# Fitting a minibinder to a DUF4128 domain-containing protein

How do you grip a helix whose surface mixes greasy side chains with charged ones? Nonpolar groups benefit from being covered, while charges give up water reluctantly and need partners in return. This site on a DUF4128 domain-containing protein poses that problem, with a tryptophan-bearing loop alongside.

Target sequence: MASDQSMRITGLLESRVAVIAASLGLPIAWPNIAFDPPDGPYARVYVLPAQTVGQDLEGQIRTYQGILQVNIIVPAGSGVTQTRELAQSIADAFPEGLPLVEGDLTVYINGPPQVRSPIQDRPTSAPNGSSGSITYTIPVSMQYRADY

The starting minibinder has 75 residues and lays two helices against the site.

Starting sequence: SPEEMSRDVVRLIRGRMNGLLAQARDLGATPAKTVFALENFRDYLLGKYADELTDDGTRAVRDMFRDAIDSARRQ

All structures and effects on binding described here are computed, not measured. Each mutant is made from the best design so far, the incumbent, and compared with it.

## Along the target helix and its neighbouring loop

Q: Binder Leu20, in the first helix, rests against target Val19. What does L20Q do?

A: The modelled interaction gets weaker, and no reliable pose emerges. A polar amide is probably a poorer neighbour for valine's methyl groups than leucine is.

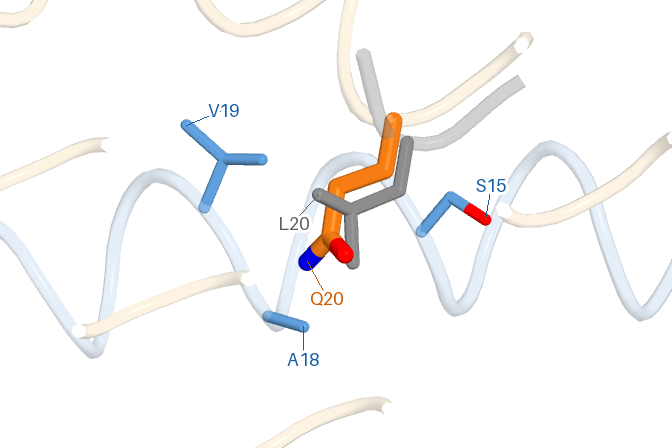
L20Q beside target Ser15, Ala18 and Val19, with the old side chain gray, the new one orange and target residues blue. Throughout, dashed lines are the polar contacts of just the one model drawn; some don't hold up in repeat predictions, and the text doesn't count them.

Q: Binder Tyr49, in the second helix, only grazes target Met7. How does Y49I fare?

A: It scores far below the incumbent and cannot be placed with confidence. So faint a contact does not explain so large a loss.

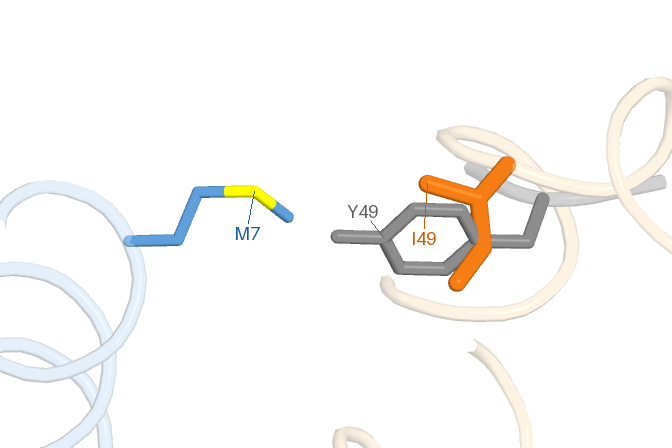
Y49I near target Met7.

Q: Binder Ala29 sits in a loop, just brushing target Val19 and Ser23. What follows from A29F?

A: The swap is predicted to be severely damaging. The pose is uncertain, but a phenyl ring may simply find no room where the binder turns close to the target.

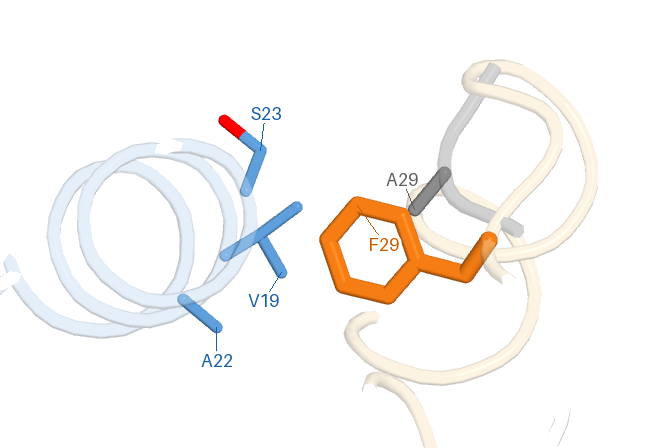
A29F with target Val19, Ala22 and Ser23.

Q: Binder Leu20 touches target Val19, while binder Tyr44, in the second helix, hydrogen-bonds to target Glu14 and leans on Trp30. What about L20Y/Y44W?

A: This mutant underperforms badly in silico, with no dependable pose. Both side chains grow, so crowding is plausible, but neither swap can be blamed individually.

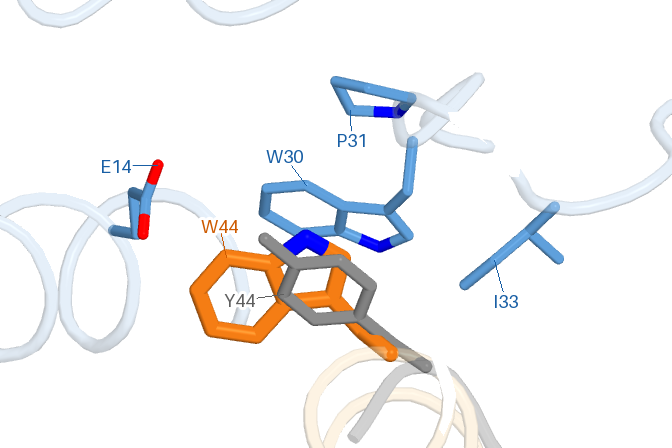
Y44W among target Glu14, Trp30, Pro31 and Ile33.

Q: Y44V changes only the binder tyrosine that meets target Glu14 and Trp30. How does it compare?

A: It scores below the incumbent, and its placement is unresolved. Valine has neither hydroxyl nor ring, and this version of the binder may rely on the contacts they supply.

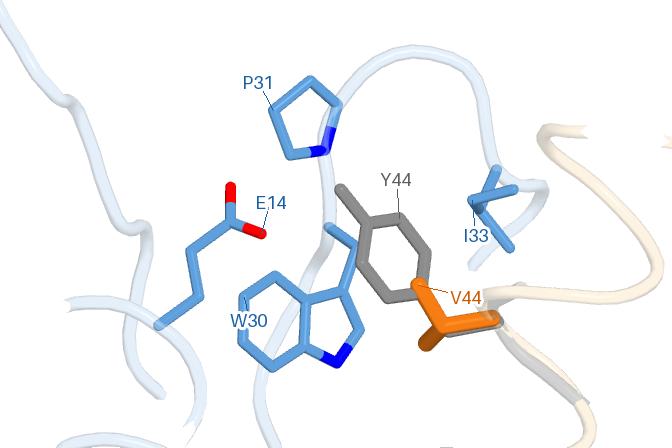
Y44V with target Glu14, Trp30, Pro31 and Ile33.

Q: Binder Lys48, a turn further along, lightly contacts target Glu14. What is the effect of K48I?

A: The predicted interaction weakens. No trustworthy structure shows why, though lysine can attract glutamate without close packing and isoleucine cannot.

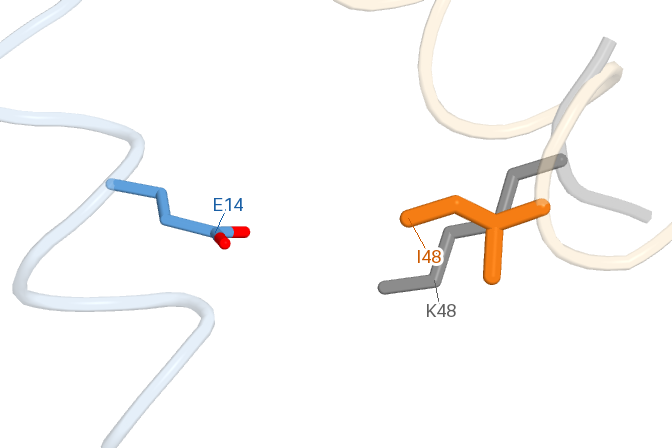
K48I near target Glu14.

## The binder's first helix

Q: Binder Asp8 has no lasting target contact, and binder Gln23 hydrogen-bonds to target Arg16 while touching Val19. What does D8R/Q23N do?

A: It outperforms the starting design in silico and becomes the incumbent. Binder Asn23 gives up target Val19 but hydrogen-bonds to both Ser15 and Arg16, and binder Leu27 now reaches target Ala93. The new binder Arg8 has no steady partner. The shorter amide may fit better, although the two swaps are not tested separately.

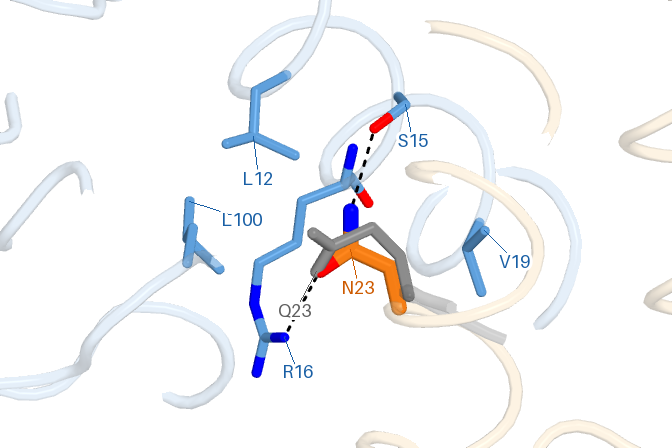
Q23N among target Leu12, Ser15, Arg16, Val19 and Leu100.

Q: Binder Pro2, at the start of the helix, makes no persistent contact with the target. How does P2A fare?

A: It scores level with the incumbent and is not kept. Alanine also finds no partner, which probably explains the indifference.

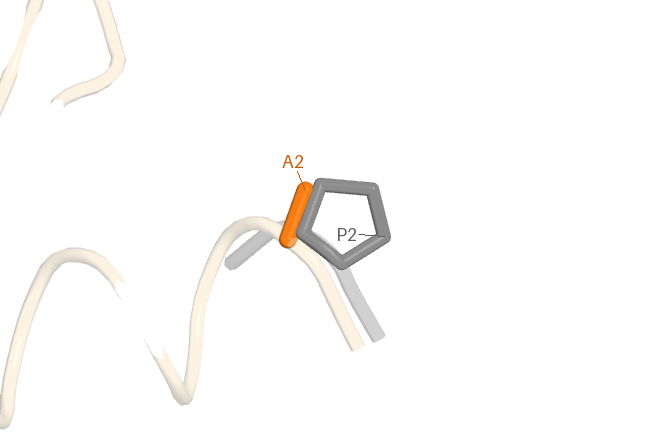
P2A, with no target residue close enough to draw.

Q: Binder Gly15 skims target Glu102, and binder Gly19 skims target Leu12 and Ser15. What happens with G15Y/G19L?

A: The modelled interaction gets much weaker. Tyr15 lies against target Arg8 and hydrogen-bonds to Glu102, while Leu19 meets target Gly11, Leu12 and Glu102. However, binder Arg16 loses its hydrogen bond to the target's Met7 backbone, and binder Leu27 leaves target Ala93. The added bulk may lever the helix out of position despite the new contacts.

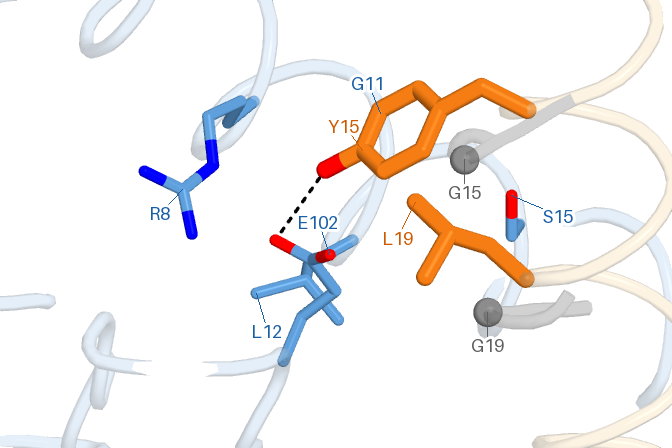
G15Y/G19L with target Arg8, Gly11, Leu12, Ser15 and Glu102.

## Around target Val19 and Trp30

Q: Binder Leu27, late in the first helix, nestles among target Arg16, Val19, Ile20 and Ala93. What does L27E bring?

A: Heavy damage is predicted, and the pose is unreliable. Burying a carboxylate in this mostly nonpolar patch probably costs more than the nearby arginine can repay.

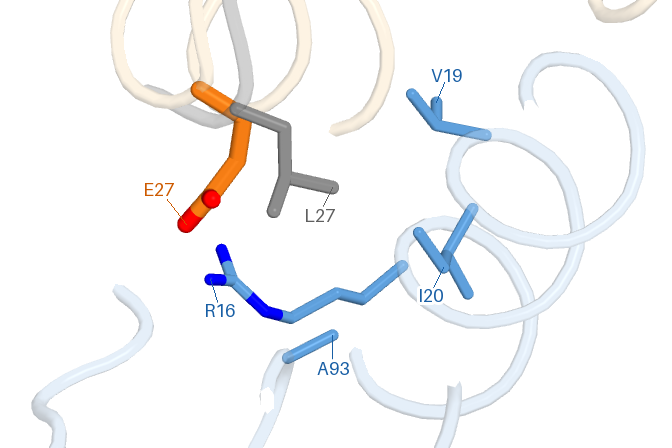
L27E laid onto the earlier design's pose, with target Arg16, Val19, Ile20 and Ala93.

Q: Binder Lys33, early in the second helix, touches target Ser23, and binder Tyr44 engages target Glu14 and Trp30. How does K33S/Y44L compare?

A: The pair scores below the incumbent. Ser33 still touches target Ser23, while Leu44 meets target Trp30 and Ile33 but drops Glu14. That lost hydrogen bond may matter in this background, though the serine could also contribute.

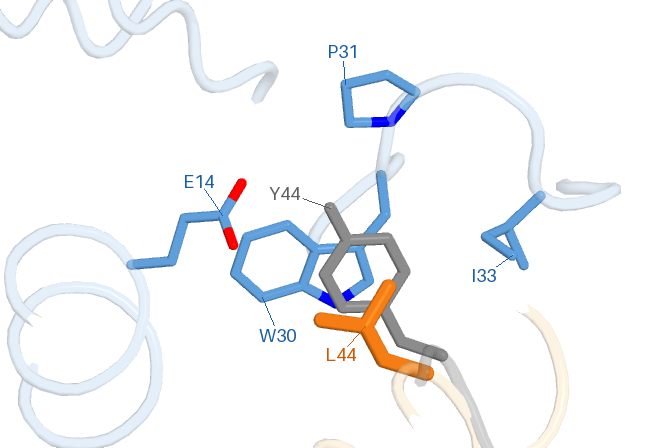
Y44L beside target Glu14, Trp30, Pro31 and Ile33.

Q: L27A puts a methyl group where the binder's leucine meets target Arg16, Val19, Ile20 and Ala93. What is the result?

A: The mutant falls far below the incumbent in silico, without a convincing pose. Alanine is presumably too short to fill the patch, so being nonpolar is not enough.

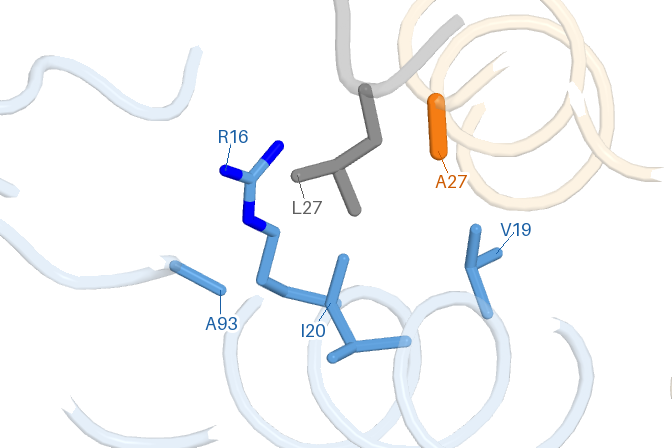
L27A facing target Arg16, Val19, Ile20 and Ala93.

Q: Binder Phe41, in the second helix, lies against target Glu14, Ser15 and Trp30. What does F41L do?

A: The computed interaction is far weaker, and the binder's position is left in doubt. Leucine keeps the hydrophobicity but probably cannot replace the ring's broad, flat surface.

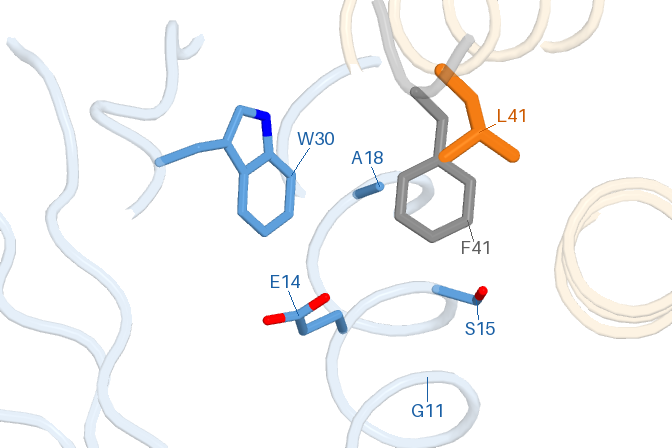
F41L among target Gly11, Glu14, Ser15, Ala18 and Trp30.

Q: L27W/K33M alters the binder leucine beside target Val19 and Ile20, and the lysine beside target Ser23. How does it fare?

A: It underperforms by a wide margin in silico and yields no credible pose. Tryptophan may overfill the leucine's patch, but methionine's share is unknown.

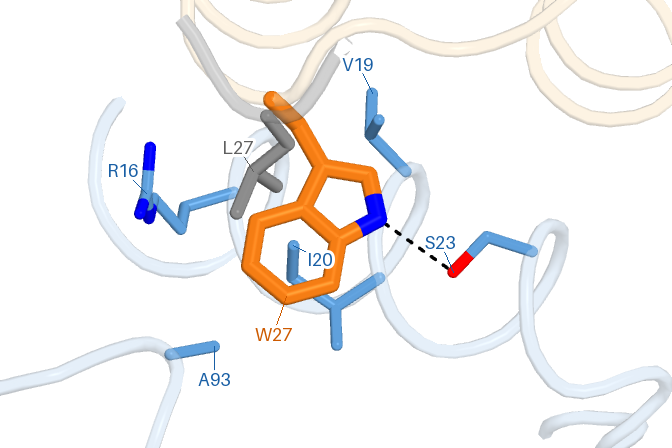
L27W with target Arg16, Val19, Ile20, Ser23 and Ala93.

Q: K33A shortens the binder lysine that contacts target Ser23. What follows?

A: The modelled interaction gets much stronger, making this the new incumbent. Ala33 sits against both target Ala22 and Ser23. A small, helix-favoring residue may allow a snug approach without confining a flexible, charged chain. Serine and methionine came with other swaps, so neither offers a clean comparison.

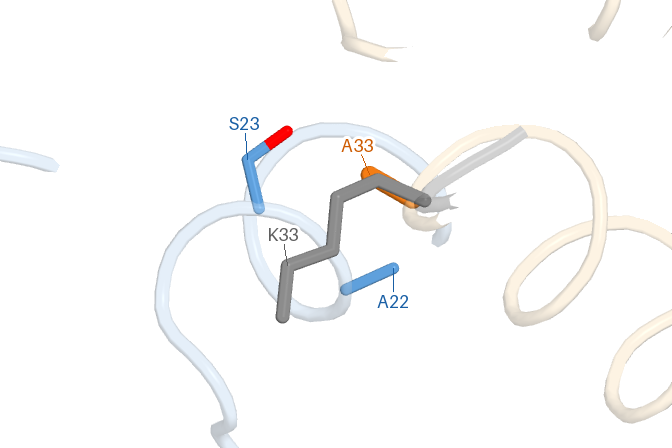
K33A beside target Ala22 and Ser23.

## Polar contacts across the interface

Q: The binder's own Arg16, in the first helix, hydrogen-bonds to the backbone of target Met7 and covers Gly11. What does R16A do?

A: The swap is predicted to be advantageous and is carried forward. Ala16 loses the hydrogen bond but stays against target Gly11. Binder Met5 now meets target Met1, binder Leu12 meets target Asp4, and binder Arg8, introduced earlier, forms a salt bridge with that aspartate. Removing bulk may let the start of the helix settle onto the target.

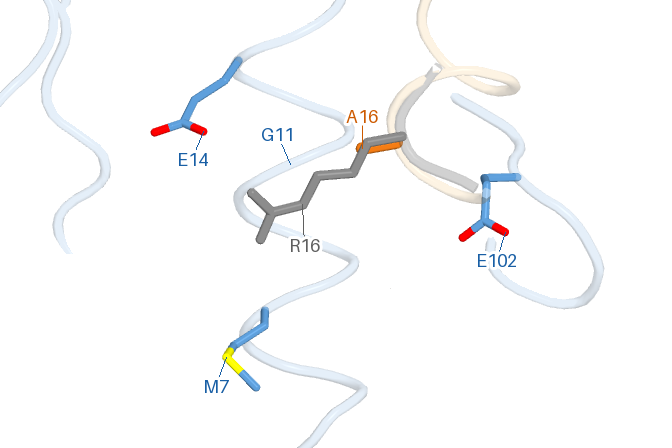
R16A with target Met7, Gly11, Glu14 and Glu102.

Q: Binder Asp26, in the first helix, forms a salt bridge with target Arg16. How does D26Q compare?

A: It is predicted to be tolerated, with no clear gain, so the incumbent stays. Gln26 hydrogen-bonds to the same arginine, while binder Leu27 loses touch with target Ile20. A neutral polar partner apparently suffices.

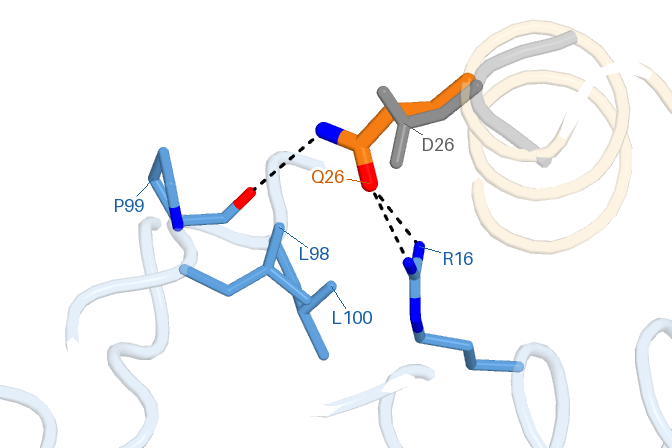
D26Q near target Arg16, Leu98, Pro99 and Leu100.

Q: Binder Tyr44 now hydrogen-bonds to target Glu14 and contacts Trp30 and Pro31. What does Y44V do in this incumbent?

A: It scores about the same and is not adopted. Val44 retains only target Trp30, and binder Tyr49 gains contact with target Met7. Binder Ala16 leaves target Gly11, binder Phe41 leaves target Trp30, and binder Leu20 loses its backbone hydrogen bond to target Ser15. These contacts do not explain the tie. Perhaps the swaps accepted since the earlier Y44V mutant reduce dependence on the tyrosine.

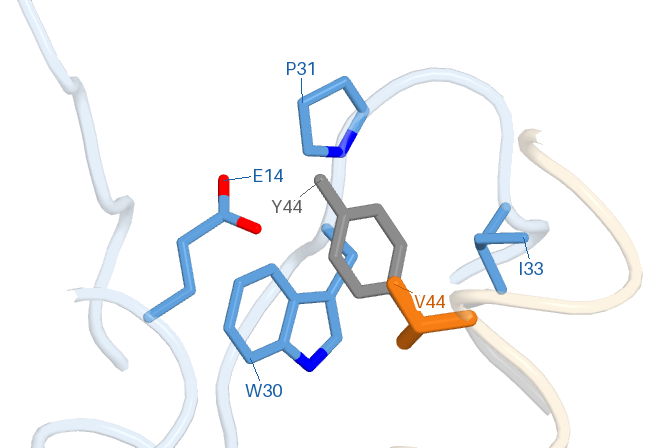
Y44V against target Glu14, Trp30, Pro31 and Ile33.

## The whole interface

The best design carries D8R/R16A/Q23N/K33A. It scores far above the start in silico, and its interface is predicted with confidence.

Final sequence: SPEEMSRRVVRLIRGAMNGLLANARDLGATPAATVFALENFRDYLLGKYADELTDDGTRAVRDMFRDAIDSARRQ

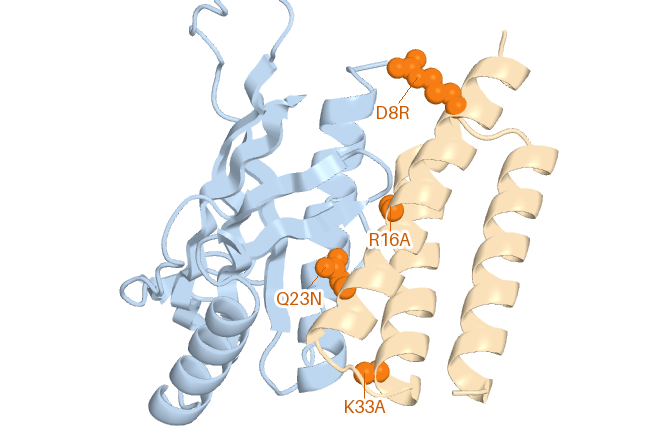
The final complex, with the target pale blue, the binder pale orange and side chains that differ from the start as orange spheres.

The predictions favor a nonpolar core of well-matched shapes: binder Leu20 against target Val19, binder Leu27 among target Arg16, Val19, Ile20 and Ala93, and the aromatic binder Phe41 beside target Trp30. They favor alanine at binder positions 16 and 33, opposite the target's small Gly11, Ala22 and Ser23.

Around that core, the preferred design offers polar partners. Binder Asn23 hydrogen-bonds to target Ser15 and Arg16, aspartate or glutamine at binder position 26 meets that arginine, and binder Lys48 forms a salt bridge with target Glu14. Binder Tyr44 is favored over valine in the starting design, but that advantage depends on the rest of the sequence.

The models argue against glutamine at binder position 20, glutamate or alanine at 27, leucine at 41, and isoleucine at 48 or 49. They also disfavor bulk at 29, or at 15 and 19 together. On this target, a binder residue that makes little contact does not necessarily mark a space to fill.